Mutating a minibinder against RNA polymerase subunit sigma

The target was RNA polymerase subunit sigma from Bacillota, or possibly one domain of it: MKLVDDDKIIELFFERSEQGIRELDRKYGKTCYALSYNILNNRQDAEECVNDAYLGAWNAIPPTKPKPLLSYIVKIVRNISLKTYWAKKATKRGGLYTVALEEIEACIADSKNVEDEMEVKELARTIEKFLDTMTPENRVIFMRRYWFSDSYKDIAEFVGLSEKSVSVRLSRIRQKMKQYLIEREVFA

The starting binder was: MEKLIIEFLKTDDPEKAQELLDQAADEVEKLQKSGDKKGFKNALFVLSYLTEFADFYFPDRFN

In silico complex, binder last:
Amino acid sequence: MKLVDDDKIIELFFERSEQGIRELDRKYGKTCYALSYNILNNRQDAEECVNDAYLGAWNAIPPTKPKPLLSYIVKIVRNISLKTYWAKKATKRGGLYTVALEEIEACIADSKNVEDEMEVKELARTIEKFLDTMTPENRVIFMRRYWFSDSYKDIAEFVGLSEKSVSVRLSRIRQKMKQYLIEREVFA
Amino acid sequence: MEKLIIEFLKTDDPEKAQELLDQAADEVEKLQKSGDKKGFKNALFVLSYLTEFADFYFPDRFN
Repeated sequence: MKLVDDDKIIELFFERSEQGIRELDRKYGKTCYALSYNILNNRQDAEECVNDAYLGAWNAIPPTKPKPLLSYIVKIVRNISLKTYWAKKATKRGGLYTVALEEIEACIADSKNVEDEMEVKELARTIEKFLDTMTPENRVIFMRRYWFSDSYKDIAEFVGLSEKSVSVRLSRIRQKMKQYLIEREVFA
Repeated sequence: MEKLIIEFLKTDDPEKAQELLDQAADEVEKLQKSGDKKGFKNALFVLSYLTEFADFYFPDRFN
């Protein structure tokens, strides 16, 4: 079976050809499903999330020209899967940032190499600790933007702020997170 | 893969960040083709974090 390259898939999307969806699924469908299933542990839910991700890509391309296409579609699949997971786990305290550790363990559960597992878990743990340093409102703003890619408009409406105020807060949060990760030696 | 995260967090250059994303995606595909299932899953997870970082730190990189 011959797989088309990513540029051809994007070209098909620009042409509004549904063959683009079929080629995307042929090339990356197994990867997308595996990611969603590792988060949701439910076949039907994972299939639905992957299909929703394809629709999201269809609506964003054009005019978006994602590069690499794999990272783009994986991000959408992950974000939809996490939103679904969080909705089902709504009873957990601080559920959104707790999902980072559960996501990592689900993705590497069959690994025997503790060393690789520790490095990925260390990143997730550091991000969760960073979330604990923020006010509840800034945490919600960060989580909706960082994990779920909500627009500034939607975030602003949810928290009752202007889009400008959300943008300013996110800029400050981005700088604080960068510094926090560097200082904690996660990457040293 | 984790070195790519370090380089990503240290750069303010969107073109360098894009190069790091390209490298990460290439590595995921290499690991998938080699049959290294553990490495593939780990690399895929790192790629997803890098992509979130890219959209978070460089939200206009496609404009």

Every structure and binding outcome described here was a computed prediction, with no experimental measurement behind it.

The first variant carried K10S in the binder's first helix, and affinity for the target was predicted to stay about the same. A long, positively charged side chain became a small polar one, but neither version could be placed reliably on the target, so no contacts explained the result. The starting design remained the running best.

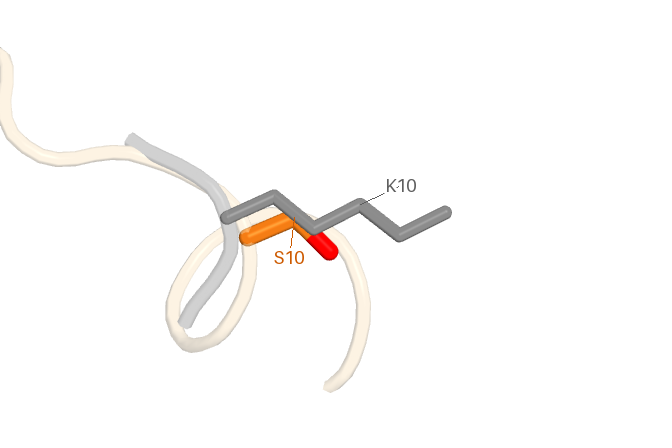
Binder mutation K10S, with the old side chain gray and the new one orange; target residues, blue in close-ups, were too distant to be drawn. Here and below, any dashes link polar atoms that lie close in one sampled model; a bond that most other predictions lack is treated as absent in the text.

Binding was evaluated for E2L, A25V and L47Y, one in each binder helix, and together they hurt predicted binding. The set removed a charge and enlarged two nonpolar side chains. With the binding geometry still uncertain, no single mutation could be blamed, and none was kept.

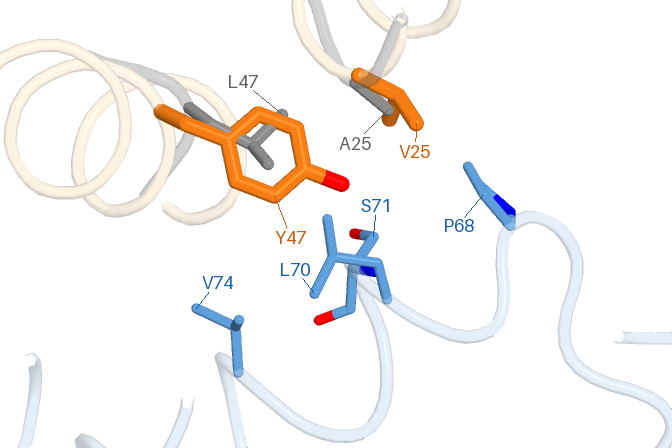
Binder mutations L47Y and A25V, with target P68, L70, S71 and V74.

Once T11I was made in a binder loop, along with L47R and F56W in the third helix, the modelled interaction was undermined. Again there was no dependable structure to interpret. This variant and the previous one both replaced binder L47, which hinted that the leucine was useful, although neither isolated it. The starting design stayed.

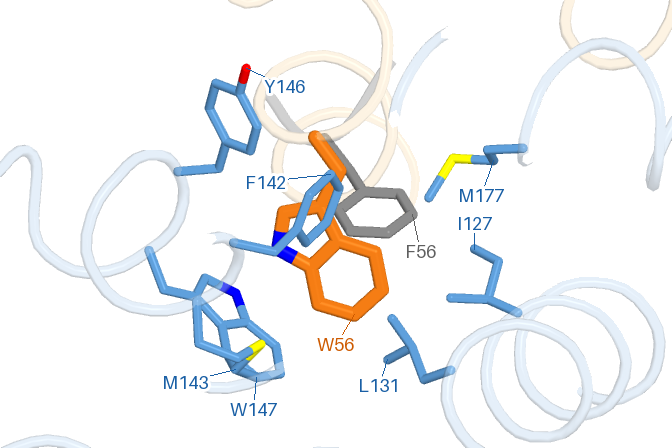
Binder mutation F56W, with target residues including F142, Y146, W147 and M177.

With K38L in the binder's third helix, affinity was expected to remain roughly level. Trading a charge for a hydrophobic side chain left the binder's placement unresolved, and the mutation was dropped.

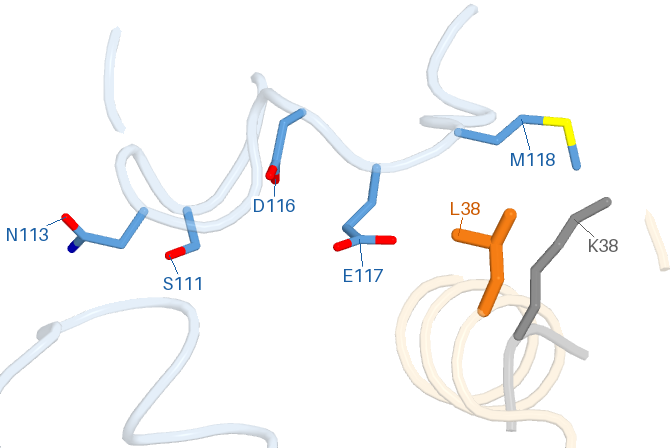
Binder mutation K38L, with target S111, N113, D116, E117 and M118.

Evaluation of F62Q, in the loop at the binder's C-terminal end, suggested that it neither helped nor hurt predicted binding. Neither the aromatic ring nor the polar amide had a partner that could be assigned with confidence. The running best was unchanged.

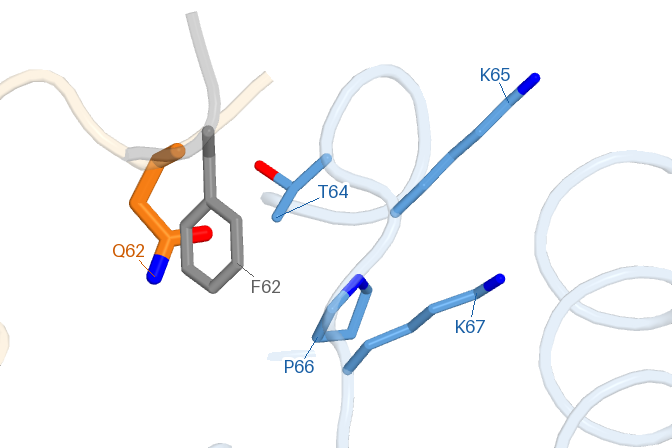
Binder mutation F62Q, with target T64, K65, P66 and K67.

Once F56W was made alone in the binder's third helix, the predicted interaction was strengthened. The binder now took a credible position, with W56 lying against target F142, Y146, R174 and M177. Tryptophan has a broader ring system than phenylalanine, which plausibly suited this patch of aromatic rings and long side chains. The earlier loss with F56W therefore seemed to depend on T11I, L47R or both. This variant became the running best.

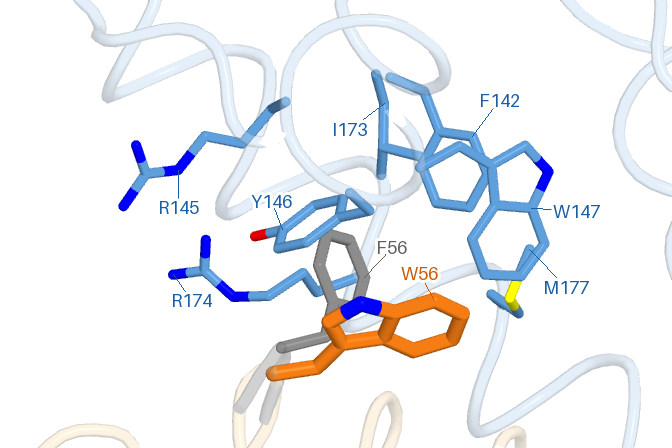
Binder mutation F56W, with target residues including F142, Y146, R174 and M177.

With D22K in the binder's second helix and E52S and Y57R in its third, affinity was predicted to change little. Binder E52 had formed salt bridges with target K75 and R78 and a hydrogen bond to N79, whereas S52 hydrogen-bonded to target R78 and rested against W147. Binder R57 lost the tyrosine's packing and backbone hydrogen bonds at target R174 and K178, and position 22 only grazed the target either way. The binder also sat differently, which may have offset those losses. None of these mutations was carried forward.

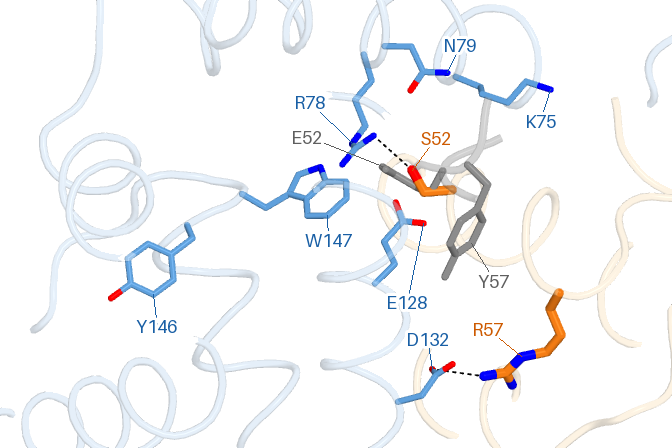
Binder mutations E52S and Y57R, with target residues including K75, R78, N79 and W147.

Binding was next evaluated for I6R, E29M and Y57K, in the binder's first, second and third helices respectively, and the combination helped in the prediction. Binder E29 had only brushed target Y28 and L70, but M29 nestled against both, as a flexible nonpolar side chain can do more readily than a carboxylate. Neither R6 nor K57 held a lasting contact.

The binder also moved. Its A25, Q32 and F40 met target L70, T31 and A34 respectively, while its first helix let go of target I182 and F187. M29 was a plausible contributor, but the gain belonged to the set, and all three mutations joined F56W in the running best.

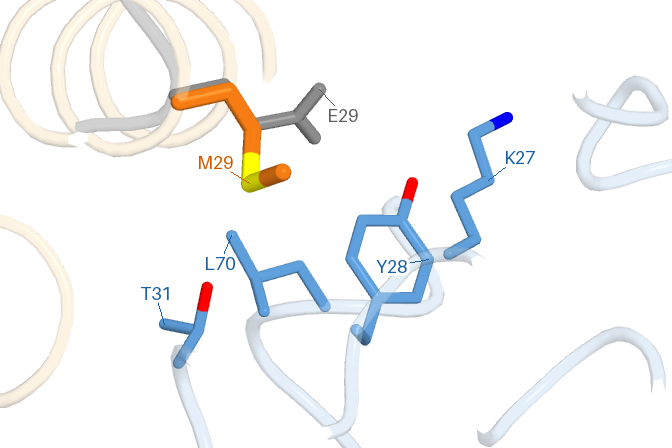
Binder mutation E29M, with target K27, Y28, T31 and L70.

Once E2Q and L9D were made in the binder's first helix and V28F in its second, the modelled interaction was severely weakened, and the binder no longer had a reliable placement. Binder L9 had lain against target P136 and V28 against target L70, while E2 had scarcely reached target F158. Aspartate may have put a charge into a nonpolar contact, or phenylalanine may have crowded L70. The set was discarded.

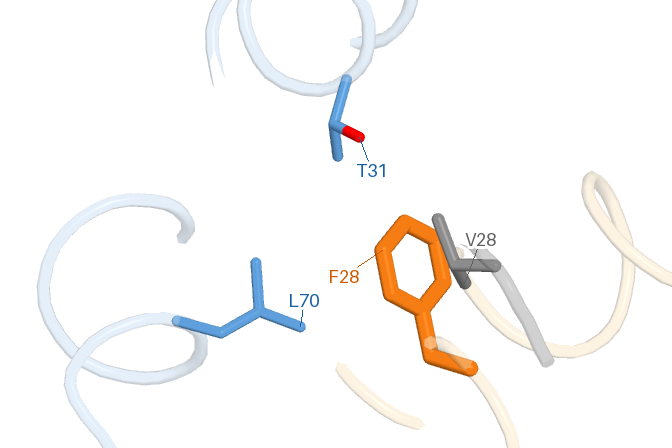
Binder mutation V28F, with target T31 and L70.

With Q18M and M29N in the binder's second helix and N42E in its third, affinity was expected to fall sharply. Binder Q18 had hydrogen-bonded to the backbone of target K67, M29 had covered target Y28 and L70, and N42 had hydrogen-bonded to target R144. The new contacts were uncertain, but methionine lacks glutamine's hydrogen-bonding amide, and asparagine is short and polar for a hydrophobic patch. Either could have contributed, and the running best stood.

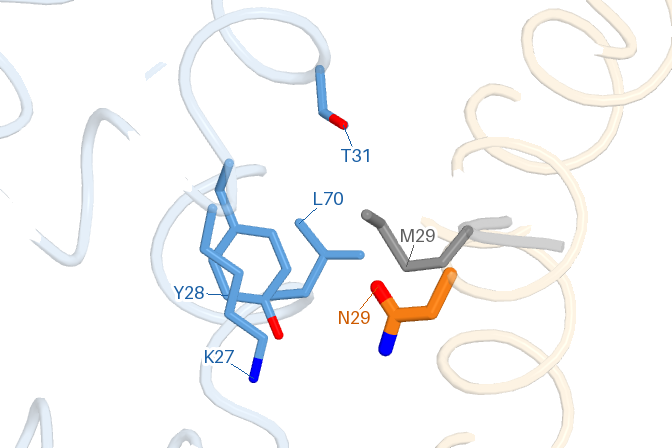
Binder mutation M29N, with target K27, Y28, T31 and L70.

Binding was evaluated for N42I, L44I and Y49I, all in the binder's third helix, and they hurt it badly in the prediction. No trustworthy arrangement remained. Isoleucine could not reproduce the hydrogen bonds from binder N42 to target R144 or from Y49 to the backbone of target P136. Binder L44 had fitted against target L35, V74 and F148, where a differently branched side chain might have sat poorly. These effects could not be separated, and nothing was kept.

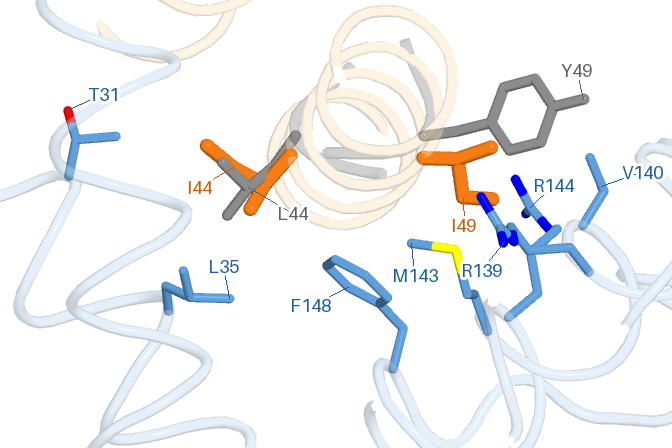
Binder mutations Y49I and L44I, with target residues including L35, V140, R144 and F148.

Once K38T, L44F and F45M were made in the same helix, the computed interaction was greatly undermined, and the binder's position became uncertain. Binder K38 had formed a salt bridge with target D154, which threonine could not replace. F45 had pressed against target V140, M143, R144, F148 and F158. Removing that ring while adding one at position 44 may have distorted the helix's hydrophobic face. The running best was retained.

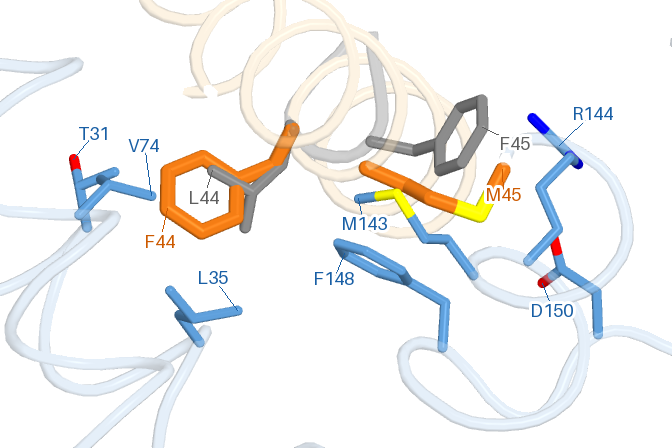
Binder mutations F45M and L44F, with target residues including L35, V74, M143 and F148.

With K41M alone, also in the third helix, affinity was predicted to rise greatly. Binder K41 had formed a salt bridge with target D150 and had both leaned on F148 and hydrogen-bonded to its backbone. M41 instead lay against target A34 and N38. As the binder shifted, its L44 gained contact with target T31, and F45 with target L35 and I39. Removing the charge while keeping a long side chain probably let this hydrophobic face settle along the target helix, outweighing the lost polar bonds. K41M entered the running best.

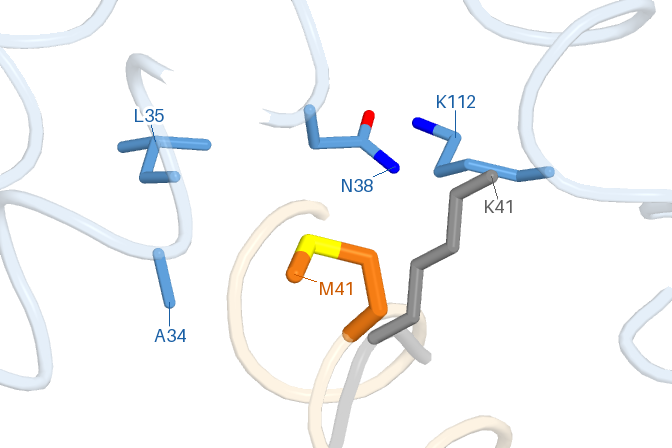
Binder mutation K41M, with target A34, L35, N38 and K112.

Evaluation of F45N, one helical turn further along the binder, showed a large loss of predicted binding. F45 had been in contact with target L35, I39 and V120, whereas N45 hydrogen-bonded to target R78 in a shifted complex. The new bond apparently could not repay the loss of buried nonpolar surface. Phenylalanine stayed.

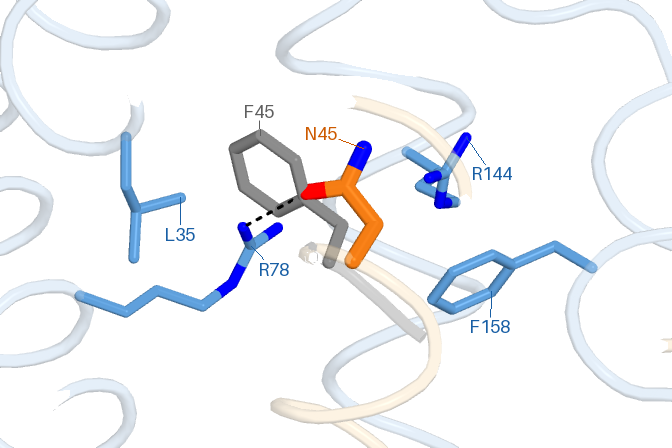
Binder mutation F45N, with target L35, R78, R144 and F158.

Once D22Y and A25S were made in the binder's second helix and T51S in its third, the predicted interaction was strengthened. Binder D22 had only skimmed target P68, while Y22 lay against K67 and P68, whose carbon surfaces can suit an aromatic ring. S25 kept alanine's contact with target L70 but lost P68. S51 kept threonine's contacts with target S71 and K75 and added a hydrogen bond to the S71 backbone. The binder shifted, bringing L47 onto target V74 and taking F62 away from target T64 and P66. No single mutation could be credited, and all three were kept.

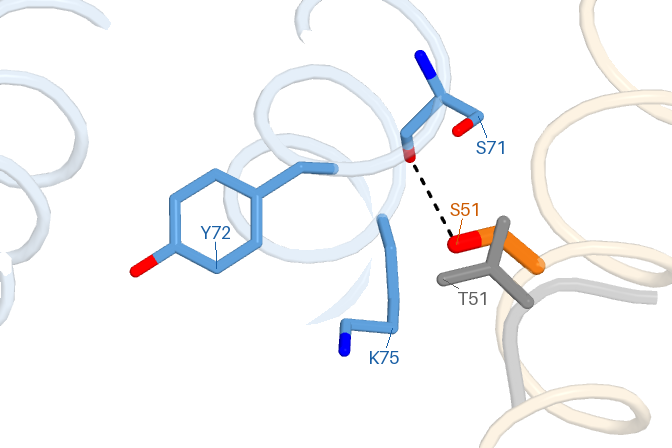
Binder mutation T51S, with target S71, Y72 and K75.

That variant was the best overall, with a confidently modelled interface and far better predicted binding than the start. It carried I6R, D22Y, A25S, E29M, K41M, T51S, F56W and Y57K.

Its sequence was: MEKLIREFLKTDDPEKAQELLYQASDEVMKLQKSGDKKGFMNALFVLSYLSEFADWKFPDRFN

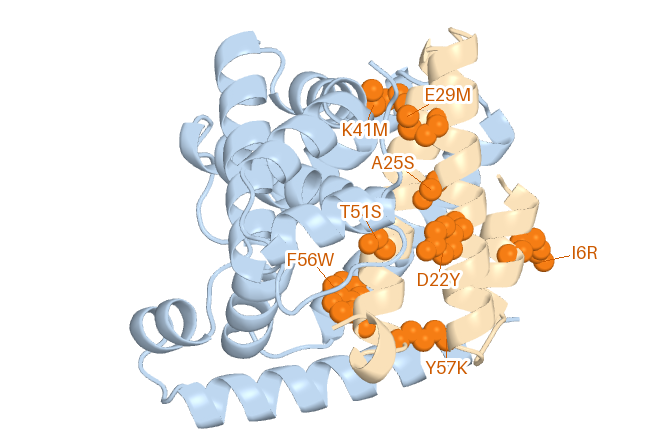
The whole final complex, with the target pale blue, the binder pale orange and side chains that differ from the start as orange spheres.

The predictions favored a hydrophobic face built from the binder's second and third helices. The clearest evidence was for methionine rather than lysine at 41, against target A34 and N38, and phenylalanine rather than asparagine at 45, against target L35 and I39. Binder V28, M29, F40, L44 and L47 extended that face over target Y28, T31, L70 and V74, while L21 and Y22 covered target P68 and Y49 met target W147. Tryptophan at 56 helped early, although it was not among the final contacts.

Around that core, the favored design placed polar partners. Binder Q18 and S51 hydrogen-bonded to the target backbone at K67 and S71, Q32 to target T31, and acidic E52 and D55 paired with target R78 and K75. The predictions argued against a charge like lysine's at 41 or a small polar residue at 45. Less certainly, because those mutations came in groups, they also argued against reshaping the nonpolar side chains at 28, 44 and 47 or putting a short polar one at 29.